# Tuning a nanobody against an ASCH domain-containing protein

Our target was an ASCH domain-containing protein from Lentisphaerota, possibly just one domain of it: MKVLSVRQPWAWLIVSGFKNIENRTWKTDYRGELFIHASQGFDWTALEWLEQFWEYQTLVCRHFGIRGPSITMRKEEFGAIVGYADLTDCVRNANSIWAMPGCWHWELHRALQLAPIQMKGRLGIFEIPEPEALR

Our starting binder was this nanobody: QVQLQESGGGLVQAGGSLRLSCAASGIIVSKVLMAWYRQTPGKQRERIAIIQRRGTTYYVDSVKGRFTISRDDAKNTMYLQMNSLIPEDTAVYYCNLATLINFREEFFWGRGTQVTVSS

The two are predicted to dock like this:
């Protein structure tokens, strides 16, 4: 199965079906099912970005139990596969609030959350055998 | 009703400067994501700069260091300062804002202003 590592809270926003664009400096020709691995770190700049989209900021803060600089909930959703989405296109001009200038916009659809499966992440798209828990 | 009105386009020689303005009504510019796009004939619109609520800015590589997006909250107006212009900057420039209404993305566009850079 194909996997991409993504920092929280972006990983959770993807597998929840809210974030439909993953921004990367590199393009991919891969299309199909892409499992989302949440890396160990939390991207605190995400909360600053979400100030103009307070509905999503509120959801993120509630989900992770954000208290100032602390994350108090959902620690099992770090260093883990947390879901998947369908990678349908890779463009530079996506019309989405999530699309950043100067990036390749990986278009993601049909996201699904999974119970977390602990795993180390890798750079780029990497392939692993399907874990027994997904069967 | 949200309305966006661009101004400041025109003809300029290479190496010159222009400042584009986008006056907004029906929404507060400091509470939304605002952007400049440009479009050349036969190509899709390209988002070239954004300014977020806290004033943090992002640019495509082709304009970094030459273009500056900014905002005057008292005038409810966004700007694009364009310096060191080159003929490749010739395009229609569009003001855009993005917001959410009940978790649905909404985009609003100005009518565009032509910028023409002569050699």

The site on the target had a helical part, where Trp49, Phe53 and Tyr56 lay among Glu48, Glu51 and Glu55, and a loop part that included Asn95 through Pro101. Numbering is sequential along each chain, not by an antibody scheme.

Nothing was measured in a lab: every structure and every effect was computed. Each candidate was made from the best design so far, the baseline, and compared with it.

## L33G, R53K and R54E

We begin with the binder's Leu33, in CDR1, which rested on target Gln52 and Phe53. In CDR2, Arg53 hydrogen-bonded to the backbone of target Glu51, and Arg54 formed a salt bridge with that glutamate. These substitutions merit a look because they severely impaired predicted binding. No reliable pose emerged, plausibly because a hydrophobic contact was removed and a charge reversed.

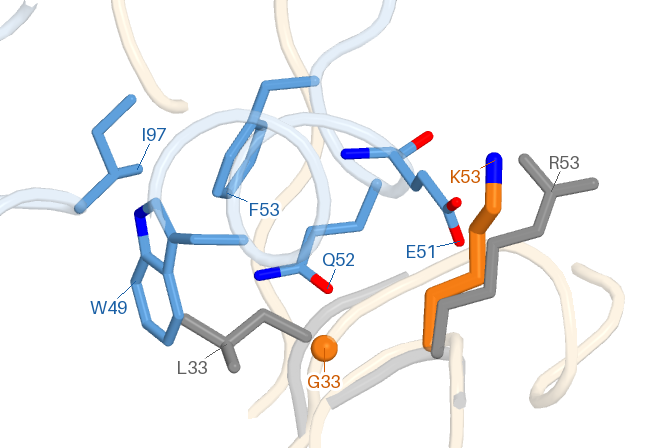
R53K and L33G are laid onto the earlier pose, with old side chains gray, new ones orange, and target residues including Glu51, Gln52 and Phe53 blue. These views use one predicted model apiece and draw its polar contacts as dashes; the description keeps to bonds found in a majority of the models.

## L33D, Y58F and F107Q

Binder Leu33 touched the target's helical part, while Tyr58 in CDR2 lay against target Met100 and Pro101, and Phe107 in CDR3 against target Asn95 through Ile97. When these substitutions were tried, binding dropped steeply, per the model. The binder could not be placed with confidence. Putting a charge beside target Phe53 may have been costly.

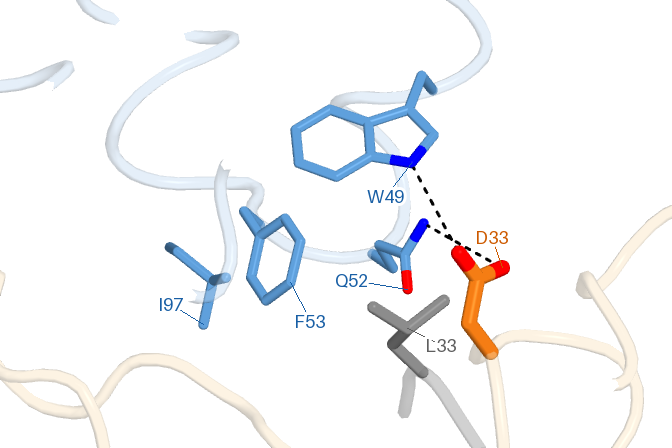
L33D is shown with target Trp49, Gln52, Phe53 and Ile97.

## K31R and Q52K

The binder's Lys31, in CDR1, grazed target Gln52, and its own Gln52, in CDR2, leaned on target Trp49 and Gln52. Placed in the baseline, this pair shifted predicted binding unfavorably. Lys52 kept the same partners, and Arg31 made no lasting contact. Those contacts do little to explain the decline.

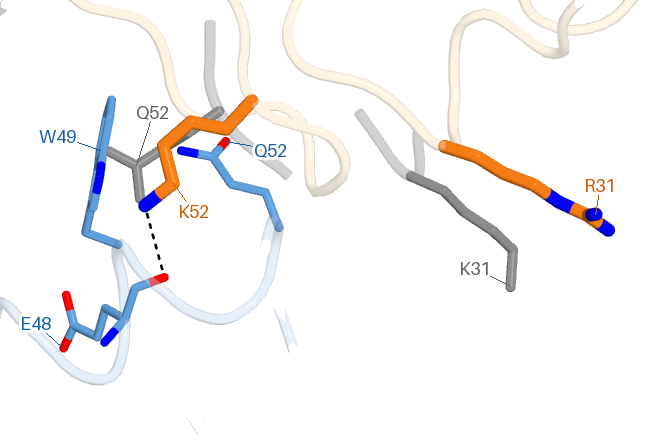
Q52K and K31R appear with target Glu48, Trp49 and Gln52.

## L100Y and F107S

Now to CDR3, where binder Leu100 sat against target Phe53, Glu55 and Tyr56, and Phe107 covered the target loop. This candidate deserves attention because it greatly weakened modelled binding. It gave no trustworthy pose. Perhaps tyrosine's hydroxyl was hard to bury, though serine also removed a ring from the interface.

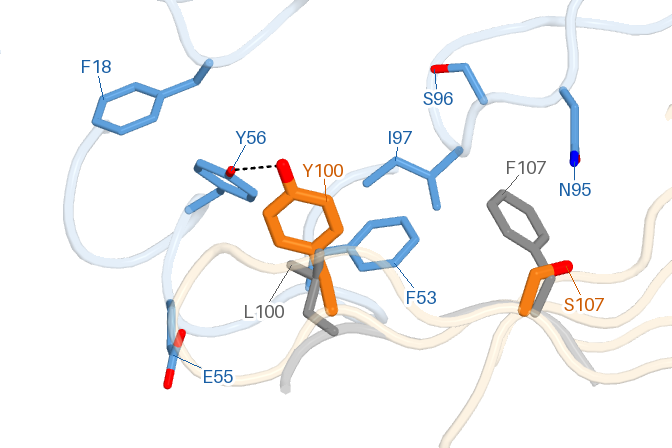
L100Y and F107S are drawn with target residues including Phe53, Tyr56 and Ile97.

## R54L and Y58F

Binder Arg54 paired with target Glu51, and Tyr58 touched target Met100 and Pro101. With both replaced, computed binding fell. Leu54 and Phe58 kept their neighbors, but leucine could not form a salt bridge. Binder Arg53 took over that bridge and lost its hydrogen bond to Glu51's backbone, while binder Leu100 left target Glu55. The rearrangement apparently did not compensate.

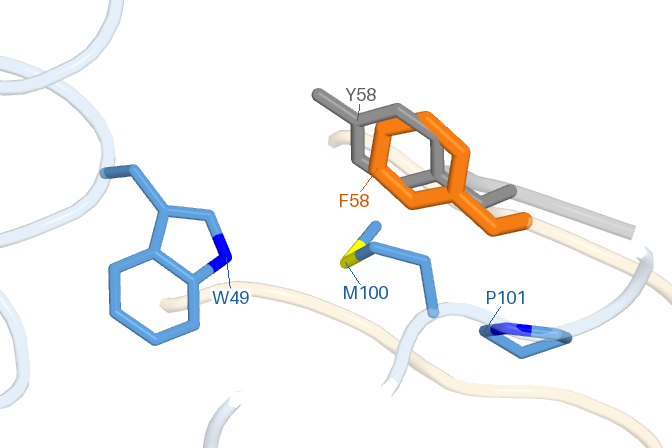
Y58F is shown beside target Trp49, Met100 and Pro101.

## L33Y and R54E

Recall that binder Leu33 met target Gln52 and Phe53, and Arg54 faced target Glu48 and Glu51. In the baseline, these substitutions moved predicted binding sharply downward. No dependable pose was found. Tyrosine may have been too bulky, and glutamate would be expected to repel the target's acids.

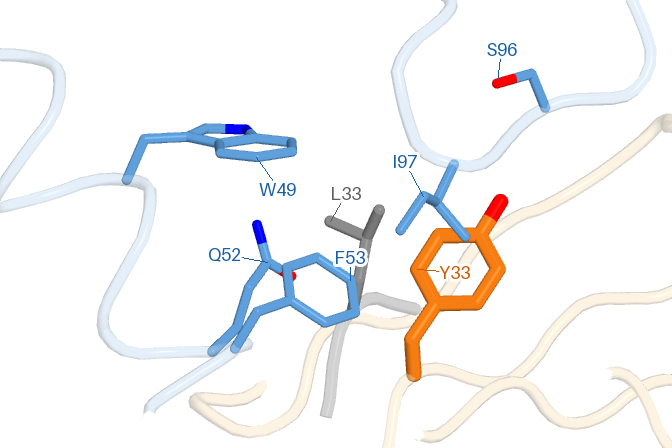
L33Y appears with target residues including Trp49, Gln52 and Phe53.

## A98L and E105L

In the binder's CDR3, Ala98 brushed target Phe53 and Ile97, and Glu105 rested on that same isoleucine. The pair is instructive because it badly impaired predicted binding. The binder's placement became uncertain. Alanine's light contact need not have meant there was room for a larger side chain.

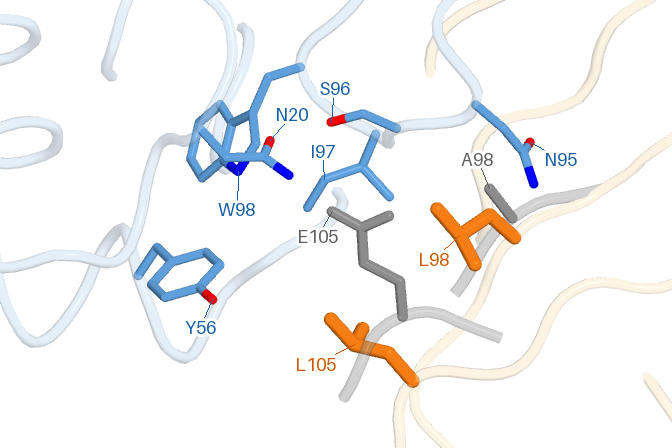
E105L and A98L are laid onto the earlier pose near target Ser96, Ile97 and Trp98.

## R54E and F107W

This candidate reversed the charge of binder Arg54, the partner of target Glu51, and enlarged Phe107, which lay along target Asn95 through Ile97. Binding dropped, according to the model. Trp107 kept the loop contacts, but Glu54 only grazed target Glu48, and binder Phe103 lost target Tyr56. The missing salt bridge was a likely contributor.

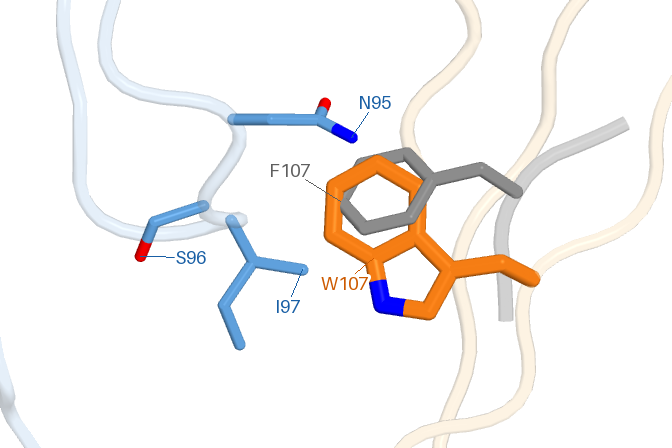
F107W is drawn with target Asn95, Ser96 and Ile97.

## F103I and E105K

Binder Phe103, in CDR3, nestled against target Glu55, Tyr56 and Leu59, while Glu105 touched target Ile97. Introduced into the baseline, these substitutions shifted computed binding very unfavorably. With no convincing pose to inspect, we can only suspect the lost ring, the reversed charge, or both.

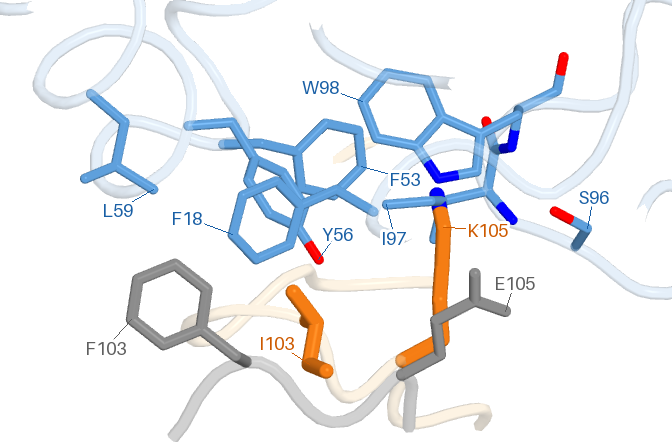
E105K and F103I are laid onto the earlier pose near target Tyr56, Leu59 and Ile97.

## Q52A and F107H

Still in the starting design, binder Gln52 contacted target Trp49 and Gln52, and Phe107 contacted target Asn95 through Ile97. This pair merits a look because it improved predicted binding, and it became the baseline. Ala52 retained target Trp49, which binder Tyr58 now reached too, while His107 only skimmed target Asn95. The smaller alanine may have let CDR2 settle around the tryptophan, but neither substitution was tested alone.

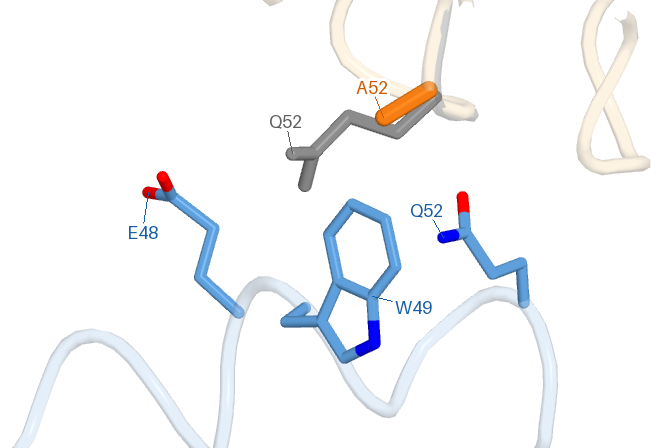
Q52A is shown with target Glu48, Trp49 and Gln52.

## R54N and L100Y

In the new baseline, binder Arg54 still bridged to target Glu51, and Leu100 still met target Phe53, Glu55 and Tyr56. When these substitutions were tried, modelled binding plunged. No reliable pose remained. Two earlier suspects had recurred: a lost positive charge, and a hydroxyl brought into a largely hydrophobic patch.

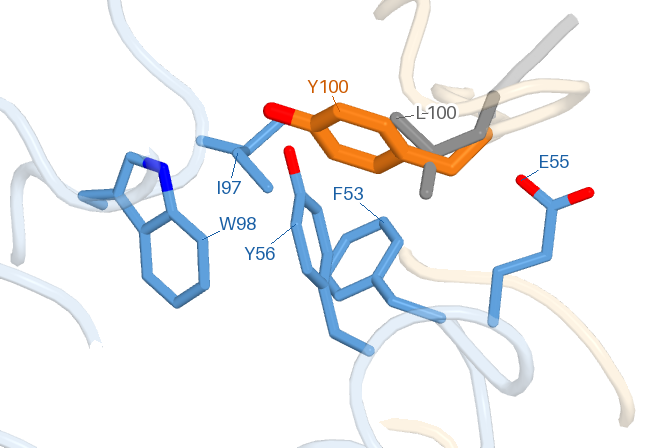
L100Y appears with target residues including Phe53, Tyr56 and Trp98.

## A52L, Y58F and R104E

Binder Ala52 touched target Trp49, Tyr58 touched target Trp49 and Pro101, and Arg104 in CDR3 had no consistent partner. Placed in the baseline, the trio shifted predicted binding strongly for the worse. Leu52 reached target Trp49 and Gln52, and Phe58 lay on target Met100 and Pro101, but binder positions 33 and 58 both lost Trp49. Leucine may have crowded them away, and added negative charge may have suited this acidic site poorly.

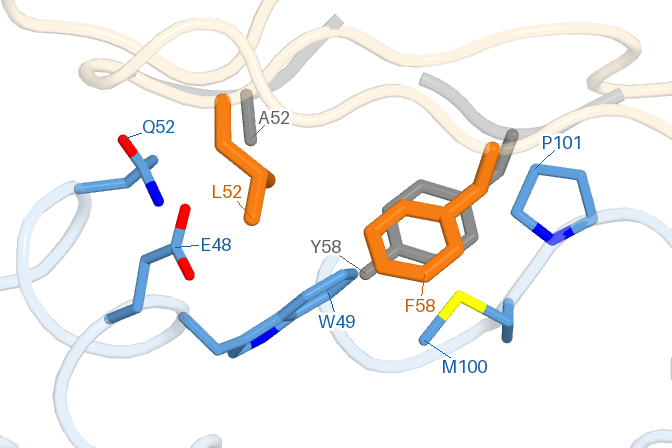
Y58F and A52L are drawn with target residues including Trp49, Met100 and Pro101.

## K31R, A52Q and L100F

Binder Lys31 grazed target Gln52, Ala52 rested on target Trp49, and Leu100 met target Phe53, Glu55 and Tyr56. This candidate deserves attention because it strengthened predicted binding, and all three substitutions were carried forward.

Arg31 and the restored Gln52 kept their predecessors' contacts. Phe100, however, spanned target Phe53, Tyr56, Ile97 and Trp98. Elsewhere in the binder, Ala98 settled on target Ile97, Phe103 reached target Phe18, and Asn102's backbone hydrogen-bonded to target Glu55, although Tyr58 left target Trp49. A nonpolar ring joining both parts of the site is an attractive explanation, though its effect was not isolated.

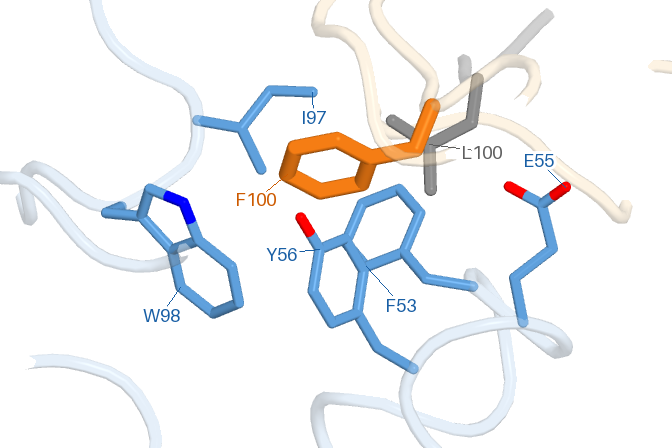
L100F is shown with target Phe53, Glu55, Tyr56, Ile97 and Trp98.

## A98Q and E105F

By now binder Ala98 sat against target Ile97, and Glu105 hydrogen-bonded to target Ser96 and the backbone of Ile97. With these substitutions, binding fell drastically, per the model. The pose could not be trusted. Phenylalanine's side chain cannot make those hydrogen bonds, and glutamine may have overfilled alanine's space.

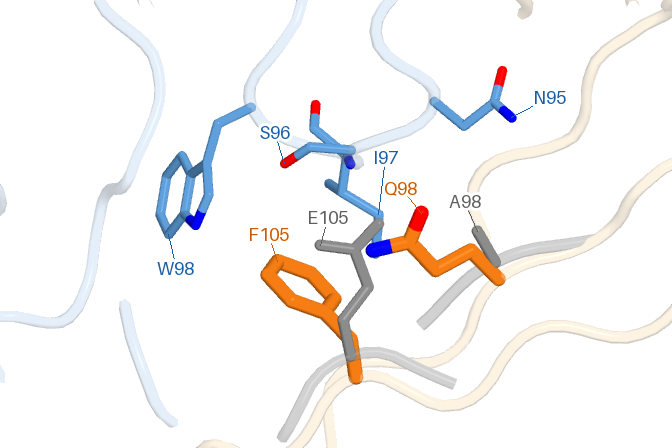
E105F and A98Q are laid onto the earlier pose beside target Asn95 through Trp98.

## R54G and A98F

Binder Arg54 held its salt bridge to target Glu51, and Ala98 its contact with target Ile97. Put into the baseline, this pair pushed computed binding far down. The model found no convincing placement. Glycine offered no charge and phenylalanine probably needed too much room, in keeping with the other candidates at these positions.

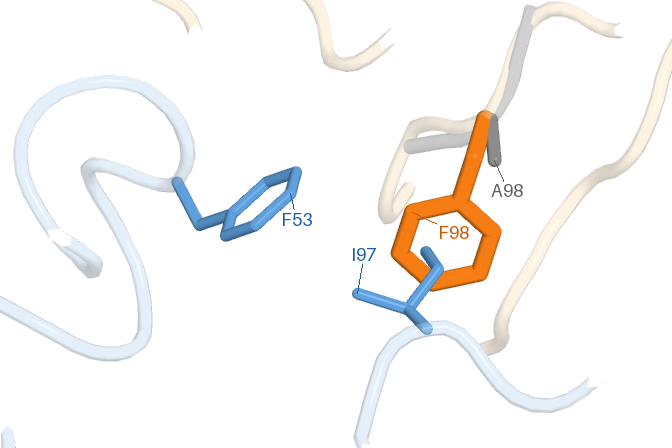
A98F is laid onto the earlier pose with target Phe53 and Ile97.

## I50L and F100M

Binder Ile50, in CDR2, lay on target Met100 and Pro101, while Phe100 contacted target Phe53, Tyr56, Ile97 and Trp98. These substitutions are instructive because they greatly impaired predicted binding. Leu50 traded target Met100 for Trp49, and the binder's new methionine missed target Trp98. Binder Tyr37, Ala98 and Phe103 also lost their packing against target Asn95, Ile97 and Phe18, respectively. Shape seemed to matter as well as hydrophobicity.

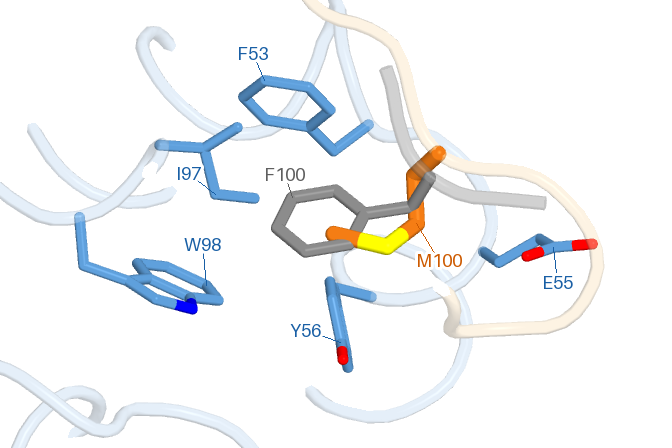
F100M appears with target residues including Phe53, Ile97 and Trp98.

## Y58N and H107F

Binder Tyr58 rested on target Met100 and Pro101, and His107 only brushed target Asn95 and Ile97. When this pair was tried, modelled binding rose, and both substitutions were kept. Asn58 held the same partners and the restored Phe107 pressed against target Ile97, though binder Tyr37 lost its packing against target Asn95. Better hydrophobic cover of Ile97 may have helped, but the asparagine could have contributed too.

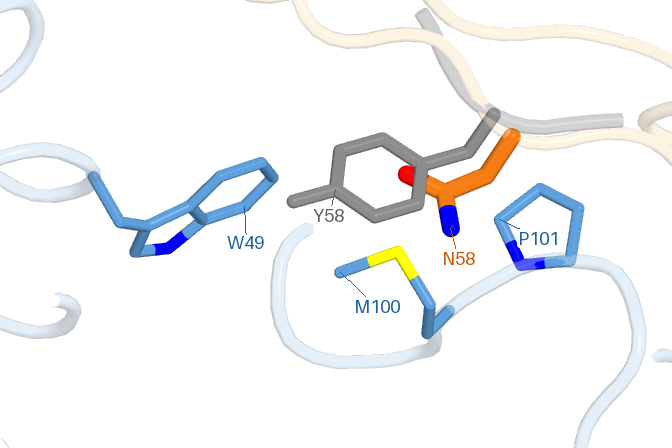
Y58N is drawn with target Trp49, Met100 and Pro101.

## What this target wanted

That last candidate was the best overall: QVQLQESGGGLVQAGGSLRLSCAASGIIVSRVLMAWYRQTPGKQRERIAIIQRRGTTNYVDSVKGRFTISRDDAKNTMYLQMNSLIPEDTAVYYCNLATFINFREEFFWGRGTQVTVSS

Its predicted binding was far better than the starting design's, and its interface was modelled with confidence. Because positions 52 and 107 had reverted, it differed only by K31R, Y58N and L100F.

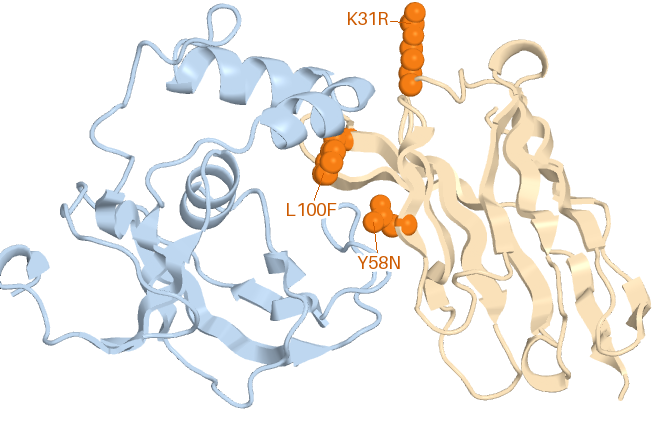
The final complex shows the target in pale blue and the binder in pale orange, with K31R, Y58N and L100F as orange spheres.

So what should we take away? Substitutions always came in groups, so lessons about single positions are inferences. The predictions favored a hydrophobic center on the binder: Leu33 and Ile50 around target Trp49, Phe100 between the target's helical aromatics and its loop, Phe103 against target Phe18, Tyr56 and Leu59, and a small Ala98 beside target Ile97.

Around that center, they favored binder Arg53 and Arg54 facing the acidic patch of target Glu48 and Glu51, and Glu105 hydrogen-bonding to the target loop. The binder's framework took part too, with Tyr37 bonding to target Asn95, Arg47 to the loop backbone, and Asp61 to target Arg92. Binder positions 52, 58 and 107 allowed some choice: glutamine or alanine, asparagine or tyrosine, and phenylalanine or histidine, respectively.

The predictions disfavored candidates that replaced the binder's Leu33 or Glu105, removed the positive charge at 54, enlarged Ala98, or carried lysine or leucine at 52, phenylalanine at 58, or tyrosine or methionine at 100.